Student: The target is the winged helix-turn-helix transcriptional regulator from Enterococcus diestrammenae, possibly one domain of it: MEVLQTQDFTLCPKFEKAFTILGKKWNGLILDVLVEDGPQRFVDLAKKIPDVSDRVLVERLKELAAEGILVKHQNLYSLTDKGIDLENSLISVKQWSEKWITEAECS
The starting antibody, heavy chain then light: VH: QVQLQESGPGLVKPSETLSLTCTVSGGSINSPLEDWTWIRQSPGKGLEWIGHIRNPRFPKYNPSLKSRLTISIDTSKTQFSLKLSSVTAADTAIYYCVRQDFDSAFDIWGQGTMVTVSS VL: DIQMTQSPSSLSASVGDRVTITCQASQDINDRLNWYQQKPGKAPKLLIYDASTLQTGVPSRFSGSGSGTDFTFTISSLQPEDIATYFCQHGFKPPYAFGGGTKVEIK

Computed backbone of the complex, before any changes:
Amino acid sequence: MEVLQTQDFTLCPKFEKAFTILGKKWNGLILDVLVEDGPQRFVDLAKKIPDVSDRVLVERLKELAAEGILVKHQNLYSLTDKGIDLENSLISVKQWSEKWITEAECS
Amino acid sequence: QVQLQESGPGLVKPSETLSLTCTVSGGSINSPLEDWTWIRQSPGKGLEWIGHIRNPRFPKYNPSLKSRLTISIDTSKTQFSLKLSSVTAADTAIYYCVRQDFDSAFDIWGQGTMVTVSS
Amino acid sequence: DIQMTQSPSSLSASVGDRVTITCQASQDINDRLNWYQQKPGKAPKLLIYDASTLQTGVPSRFSGSGSGTDFTFTISSLQPEDIATYFCQHGFKPPYAFGGGTKVEIK
Repeated sequence: MEVLQTQDFTLCPKFEKAFTILGKKWNGLILDVLVEDGPQRFVDLAKKIPDVSDRVLVERLKELAAEGILVKHQNLYSLTDKGIDLENSLISVKQWSEKWITEAECS
Repeated sequence: QVQLQESGPGLVKPSETLSLTCTVSGGSINSPLEDWTWIRQSPGKGLEWIGHIRNPRFPKYNPSLKSRLTISIDTSKTQFSLKLSSVTAADTAIYYCVRQDFDSAFDIWGQGTMVTVSS
Repeated sequence: DIQMTQSPSSLSASVGDRVTITCQASQDINDRLNWYQQKPGKAPKLLIYDASTLQTGVPSRFSGSGSGTDFTFTISSLQPEDIATYFCQHGFKPPYAFGGGTKVEIK
């Protein structure tokens, strides 16, 4: 029986995982609010993130906490060092969006 | 109990840099839930938030002062500081260092230090 | 940026009177509105945070109410030691801002 030798192409799952996290609606905005405005009560986060339901926001916060990106501390949500590092990686993306995306495209 | 004390020169010449230090006693300054804050009050005017720092990488500044302002924190000395460059008479004020607790706002104030900008 | 409009700028009342001060935010700040008392030569003192919560050690004659943009501070029975200037302040997001103050005097 001949063993087929194919050239296996294997993608790095770490980068794919990072985009699974960042690709969920509102996760980027949650991180941005927590960097810019500091620790936040749930009701203040909900006010600052447009069009998110409370149920979805709870789910996203639980998922981000399970990934070690944020913690709940004394009824406030705040970024961990992992979350701060992730937001720092997004600075270049934010600068790109300020340069190339017009306000007309944000509607 | 946590106490804050401002220190620095009370007289600064125009165009020079105002420099103040706040010494924090009775606690630490590395809590992620607290912002270490500068607020000033002009004679006859109201209170103005200058800026704050929680993390050396993330100071926040009032946009009206941002181009002239540096706020720093030294956790080993339990101190944070203010530098405001190119001062004018409009910067004459009482300067307070203040703790902002996100559960209770500006809950602990220093006694304030008067800074006069004059030749 | 969020502006705070406080009124009146001054008032005179008799001991025992009910005193009311109002504050309006230029946008919705949830309940993130705080009240301070300042006596001459002293630093401001926090009285009420998050619209209606009394700081520890503050007499119960002081109260606050409101949410969104319109907030009210009340002294139910003015006492001689309540002569001071009172300030509102929003804590919703940087830059934070104070109202212009209300000087309270005894007739």
What does the binding site look like?

Tutor: Structures and outcomes here all come from a structure prediction model; no assay measures any of them. Numbering runs sequentially along each chain.

The target's site mixes charge with grease. Helices supply acidic E36, D37, D44, D81 and D85, basic K47 and K48, and greasy V35 and I84. Loops add G38, P39 and R41, and strands add H73 and L76. In the starting model, heavy L33, R54 and F102 cover P39, heavy F58 packs on I84, and heavy K60 pairs with E36. The light chain handles the charged helix: D28 pairs with K47, R32 with D44, and D31 and D50 with R41, while N30 hydrogen-bonds to D44 and F92 lies on K47 and K48. This starting design is the baseline.

Student: Take three mutations in CDR-L3: light F92→L, P94→Y and Y96→F. Is this design predicted to bind weaker than the baseline, or stronger?

Tutor: Much weaker, most likely. In the baseline, F92 packs on K47 and K48 and its backbone hydrogen-bonds to K48. P94 packs on D37, which Y96 only grazes. With all three changed, the model no longer settles on a trustworthy placement. Losing the aromatic ring over the lysines may contribute, but the mutations come together.

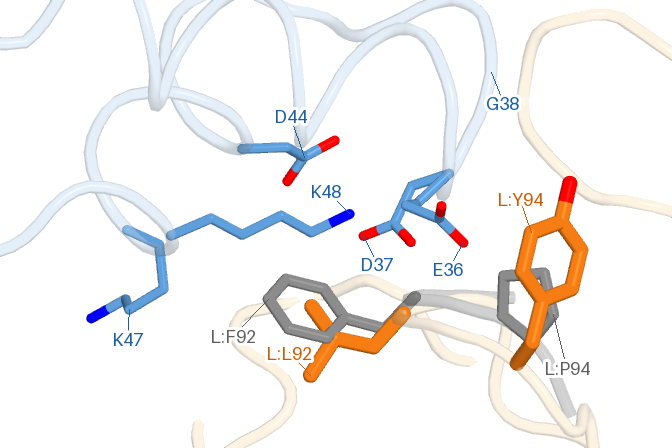
Close-up of light F92→L and P94→Y laid onto the earlier design's pose, with old side chains gray, new ones orange and target residues E36, D37, G38, D44, K47 and K48 blue. Here and below, any dashes link polar atoms that lie close in one sampled model; some don't hold up in repeat predictions, and the text doesn't count them.

Student: Is heavy F102→V in CDR-H3, with light Y96→G in CDR-L3, an upgrade?

Tutor: No, a predicted downgrade. F102 packs on G38 and P39; V102 touches L76 instead. G96 loses its predecessor's faint contact with D37. Elsewhere, heavy L33 lets go of H73 and light D50 loses its salt bridge to R41. Valine is probably too small to cover the G38–P39 loop as phenylalanine does.

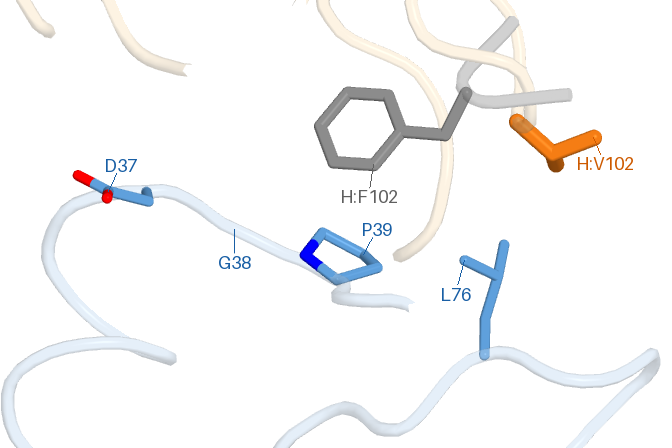
Close-up of heavy F102→V with target residues D37, G38, P39 and L76.

Student: Rate this heavy-chain trio, one per CDR: L33→R, R54→N and F102→M. Helps, hurts or neutral?

Tutor: Hurts, and by a large margin in the prediction. R33 gains hydrogen bonds to Q74 and the backbone of H73, but gives up P39 and L76. N54 loses P39 altogether, while M102 keeps P39, swaps G38 for L76, and light D50 again loses R41. The new polar contacts probably don't repay the lost greasy ones.

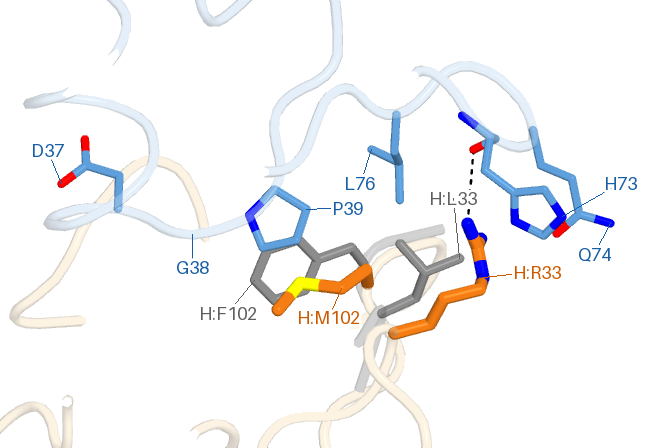
Close-up of heavy L33→R and F102→M with target residues D37, G38, P39, H73, Q74 and L76.

Student: Now the light chain: D28→K and N30→R in CDR-L1, plus K93→Y in CDR-L3. Is this predicted to strengthen the grip on the target?

Tutor: No, the predicted grip weakens greatly, with no dependable pose. In the baseline, D28 forms a salt bridge with K47, N30 packs on K47 and hydrogen-bonds to D44 and the backbone of V43, and K93 packs on D37. Two new positive charges near K47 likely repel it.

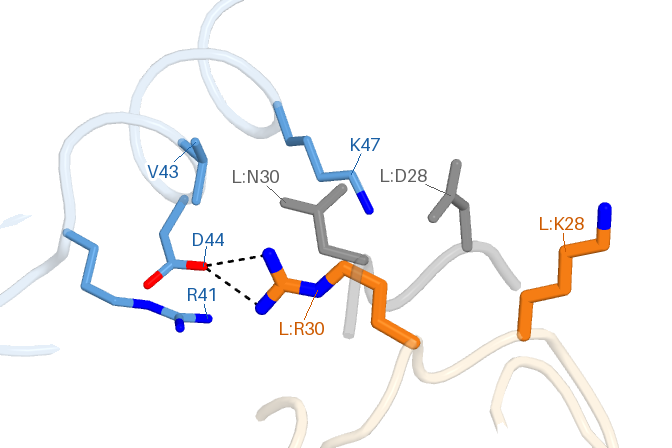
Close-up of light N30→R and D28→K with target residues R41, V43, D44 and K47.

Student: Can you tell me whether heavy R54→Y, light N30→D and light R32→Y damage the interface?

Tutor: Yes, binding likely suffers badly, and the model can't place the antibody with confidence. The baseline's R32 sits near R41 but forms a salt bridge with D44, which N30 also hydrogen-bonds. The design removes that positive charge and adds a negative one nearby, a likely clash with D44. What Y54 does at P39 can't be separated out.

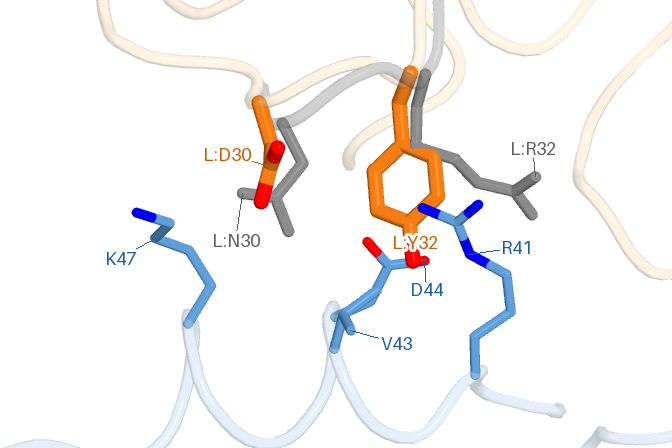
Close-up of light R32→Y and N30→D laid onto the earlier design's pose, with target residues R41, V43, D44 and K47.

Student: What's the outcome of heavy R54→H and F58→H, both in CDR-H2, with light F92→Y?

Tutor: A large predicted reduction, again without a reliable pose. F58 packs on greasy I84, where the more polar histidine is probably a poorer match. Y92 keeps an aromatic ring, so loss of aromaticity can't be the explanation at that position.

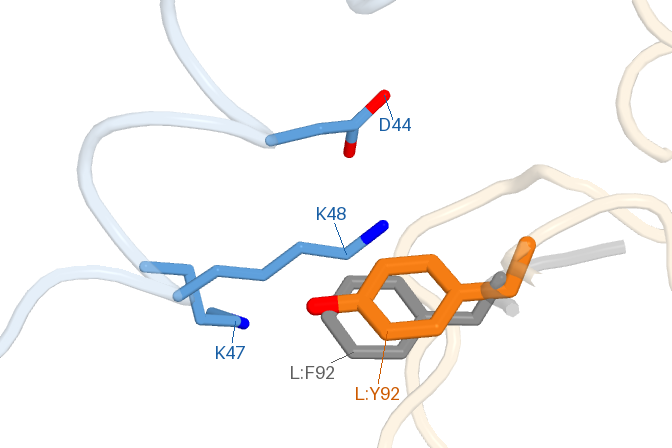
Close-up of light F92→Y with target residues D44, K47 and K48.

Student: Is light K93→H with P94→N predicted to bind weaker than the baseline, or stronger?

Tutor: Probably neither; the prediction is roughly equal, so the baseline stays. H93 still packs on D37 and adds a hydrogen bond to it. N94 hydrogen-bonds to E36 and D37, and its backbone also bonds to D37. Meanwhile light D50 loses its salt bridge with R41. Gains and loss may simply cancel.

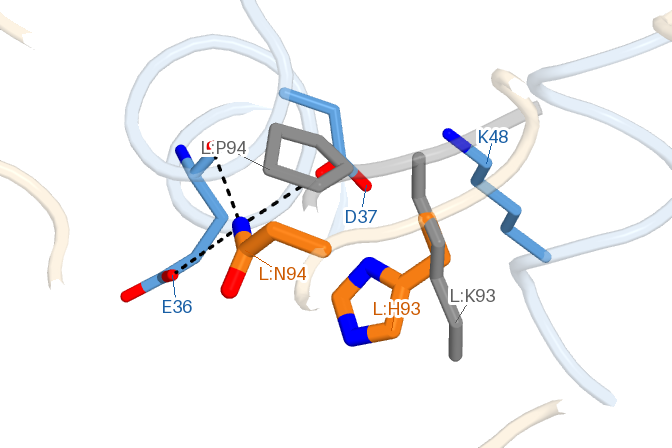
Close-up of light P94→N and K93→H with target residues E36, D37 and K48.

Student: Is light R32→L plus F92→N an upgrade?

Tutor: No, a steep downgrade by prediction, with no pose to trust. Leucine has no charge to pair with D44, and asparagine has no ring to lay over K47 and K48. Either loss could matter; the pair doesn't say which.

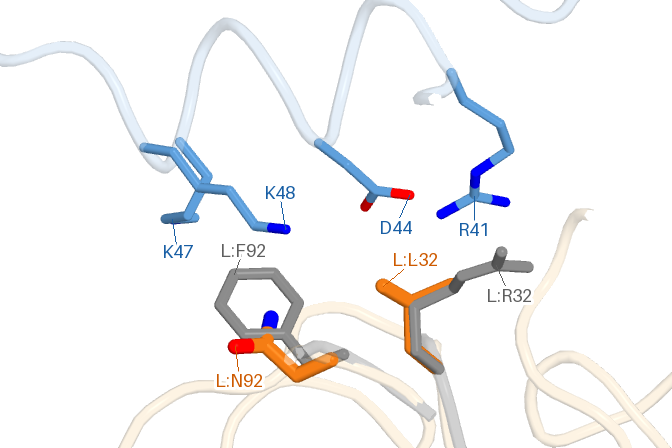
Close-up of light F92→N and R32→L laid onto the earlier design's pose, with target residues R41, D44, K47 and K48.

Student: Rate light N30→V with K93→P.

Tutor: Hurts, severely, in the model's view, and the complex loses its defined placement. N30's side chain hydrogen-bonds to D44 and the backbone of V43, which valine's cannot do. Proline also removes the positive charge beside D37, so the blame may be shared.

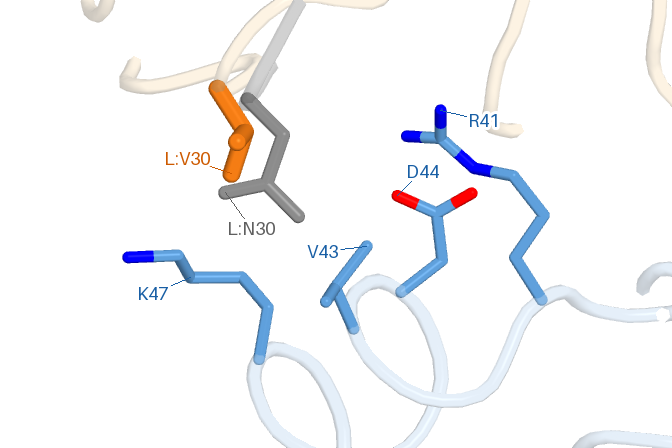
Close-up of light N30→V laid onto the earlier design's pose, with target residues R41, V43, D44 and K47.

Student: Is light D50→Q in CDR-L2, with K93→Y, expected to strengthen the binder's hold?

Tutor: No, it's expected to weaken the hold greatly, and no firm pose emerges. Glutamine is uncharged, so D50's salt bridge with R41 goes. Yet the H93–N94 design also lacks that bridge and holds level, so its loss alone is a doubtful explanation. Y93 gives up a positive charge near D37, which may add to the harm.

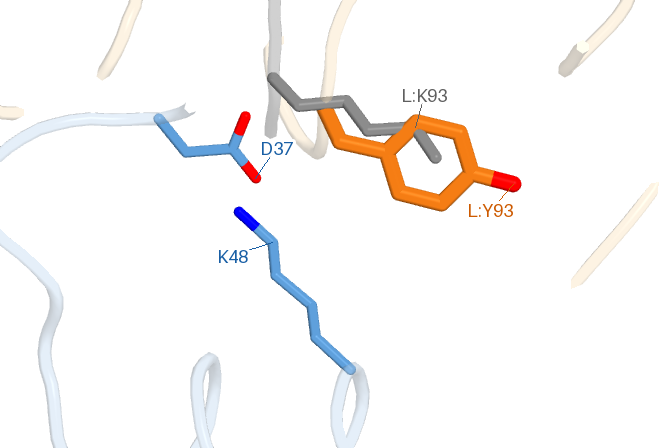
Close-up of light K93→Y with target residues D37 and K48.

Student: Do heavy L33→M, heavy R57→L and light F92→V damage the interface?

Tutor: Yes, binding likely suffers heavily, and the contacts become unreadable. L33 packs on P39, H73 and L76, while R57 only skims I84. Methionine and leucine are both greasy, so polarity doesn't explain much on the heavy chain. Valine's lack of a ring over the lysines is a plausible factor.

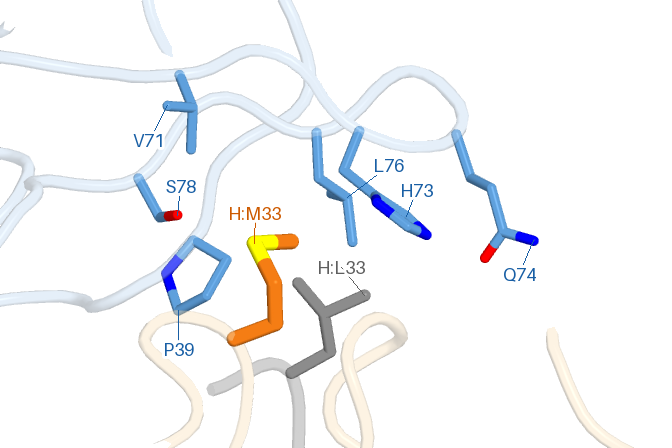
Close-up of heavy L33→M with target residues P39, V71, H73, Q74, L76 and S78.

Student: What's the outcome of heavy K60→H, heavy D103→W and light F92→R?

Tutor: A large reduction, by prediction, with the binding pose unresolved. K60 makes a salt bridge with E36 and hydrogen-bonds to its backbone; D103 barely meets Q74 and L76. R92 brings positive charge up to K47 and K48, where repulsion is likely.

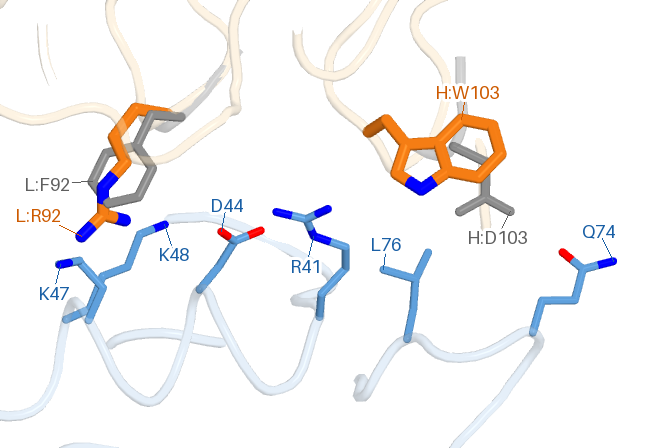
Close-up of light F92→R and heavy D103→W laid onto the earlier design's pose, with target residues R41, D44, K47, K48, Q74 and L76.

Student: Is light D31→L with F92→M predicted to bind weaker than the baseline, or stronger?

Tutor: Far weaker, most likely, and the model commits to no pose. D31 sits uneasily close to D44 but forms a salt bridge with R41, which leucine cannot. M92 is greasy but not aromatic, so it may also cover the lysines less well.

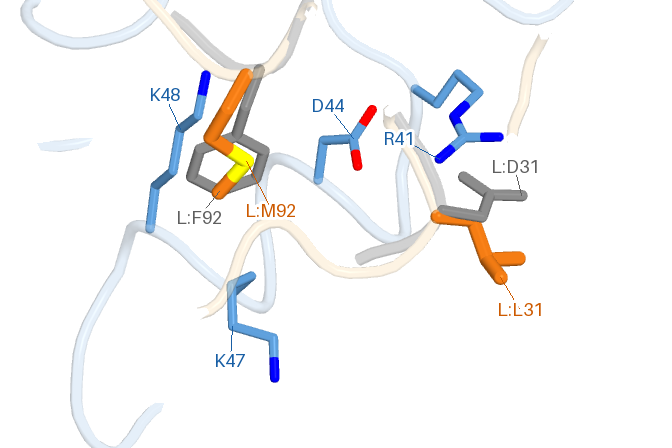
Close-up of light F92→M and D31→L laid onto the earlier design's pose, with target residues R41, D44, K47 and K48.

Student: Is heavy A105→G in CDR-H3, with light F92→W, an upgrade?

Tutor: Yes, a predicted upgrade, and both mutations carry forward into a new baseline. W92 keeps the packing on K47 and K48 and the backbone bond to K48, and adds D44. Position 105 has no steady target contact before or after. N30 now hydrogen-bonds to K47 rather than V43's backbone, and P94 leaves D37. Tryptophan's larger aromatic surface may help, though no design tests it alone.

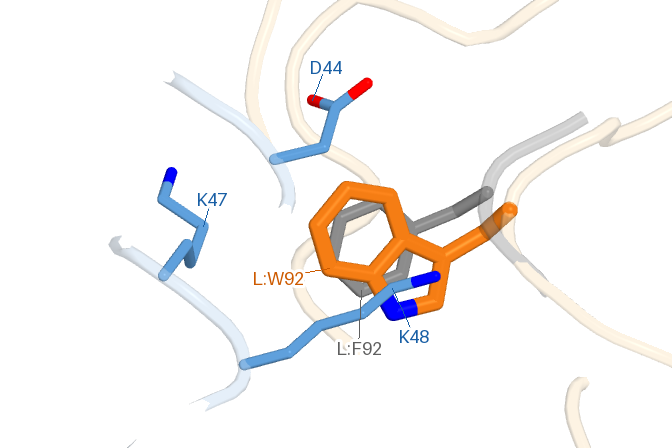
Close-up of light F92→W with target residues D44, K47 and K48.

Student: From that baseline, rate heavy F58→T, light N30→Q and light W92→Q.

Tutor: Hurts, with a large predicted loss and no convincing pose. F58 now packs on V35 and I84, and W92 on D44, K47 and K48. Threonine and glutamine are more polar and lack rings, so both greasy and aromatic cover probably shrink. Q30 can still hydrogen-bond, so its part is unclear.

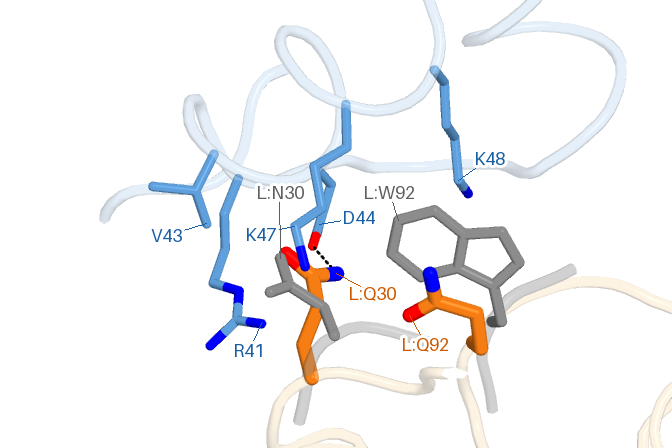
Close-up of light N30→Q and W92→Q with target residues R41, V43, D44, K47 and K48.

Student: Are heavy R54→L, F58→I and D103→S predicted to strengthen the grip?

Tutor: Yes, the grip is predicted to strengthen, and all three join the baseline. L54 packs on P39, which R54 only brushes here. I58 keeps I84 but drops V35, and S103 still just grazes L76. A greasy leucine probably suits P39 better than a charged arginine, though the three are not tested apart.

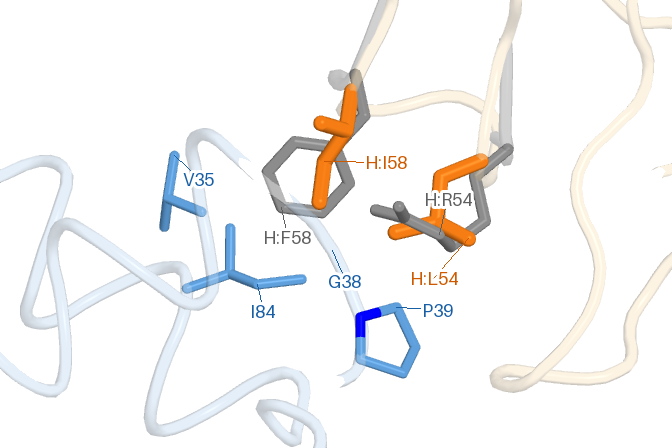
Close-up of heavy F58→I and R54→L with target residues V35, G38, P39 and I84.

Student: Can you tell whether heavy L33→D, heavy S103→A and light D28→H damage this interface?

Tutor: No, binding likely holds level, so the baseline is unchanged. D33 gives up P39 but hydrogen-bonds to H73 and still packs on H73 and L76. H28 loses the salt bridge with K47 yet keeps packing on it, and A103 touches L76 as lightly as before. The new hydrogen bond may offset some of the losses.

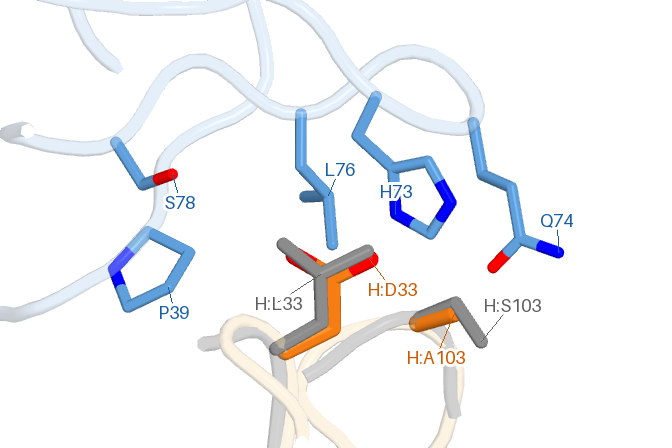
Close-up of heavy L33→D and S103→A with target residues P39, H73, Q74, L76 and S78.

Student: What's the outcome of heavy L33→V, F102→Y and S103→Y?

Tutor: No meaningful shift is predicted, and the baseline stands. V33 keeps P39, H73 and L76, and Y102 keeps G38 and P39. Y103 adds packing on Q74 and L76 and a hydrogen bond to the backbone of H73. The contacts don't explain why those additions bring no gain.

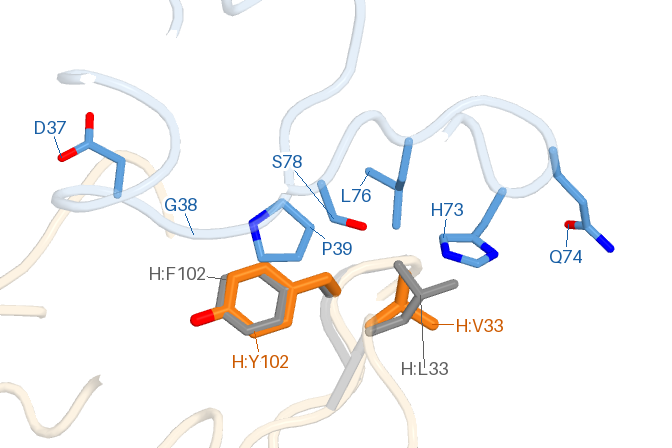
Close-up of heavy L33→V and F102→Y with target residues D37, G38, P39, H73, Q74, L76 and S78.

Student: Which design is the overall best?

Tutor: The current baseline, predicted to bind better than the start. It carries heavy R54→L, F58→I, D103→S and A105→G, plus light F92→W: VH: QVQLQESGPGLVKPSETLSLTCTVSGGSINSPLEDWTWIRQSPGKGLEWIGHILNPRIPKYNPSLKSRLTISIDTSKTQFSLKLSSVTAADTAIYYCVRQDFSSGFDIWGQGTMVTVSS VL: DIQMTQSPSSLSASVGDRVTITCQASQDINDRLNWYQQKPGKAPKLLIYDASTLQTGVPSRFSGSGSGTDFTFTISSLQPEDIATYFCQHGWKPPYAFGGGTKVEIK

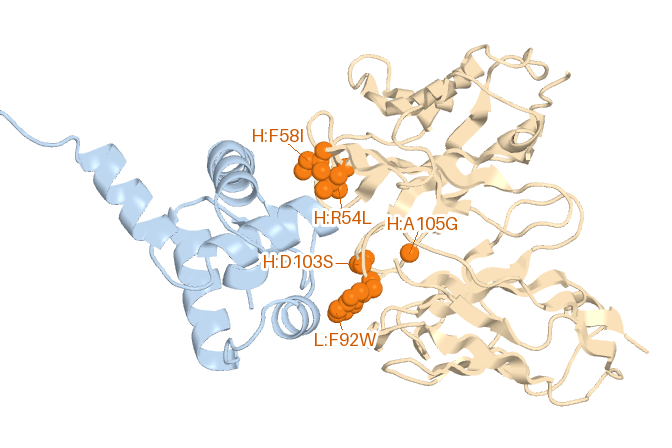
The whole final complex, target pale blue and binder pale orange, with the side chains that differ from the start as orange spheres.

Student: So what does this target want from a binder?

Tutor: The predictions favor greasy heavy-chain side chains over P39, L76 and I84: leucine at 54, isoleucine or phenylalanine at 58, and a large aromatic at 102, where tyrosine also holds level. Position 33 accepts leucine, valine or even aspartate, while the arginine and methionine designs fare badly. Keep K60 for E36; in the final model, R57 also pairs with D81 and D85.

On the light chain, they favor tryptophan at 92 over K47 and K48; every other replacement there sits in a failing design. Keep N30, since all four substitutes fail in company. R32 suits D44, and D31 and D50 suit R41. At 28, aspartate or histidine is tolerated, but lysine looks risky beside K47. At 93, lysine or histidine suits D37 better than tyrosine or proline.

Avoid placing like charges together, or polar side chains over I84. Most of these mutations travel in groups, so treat each lesson as a lead, not a proof.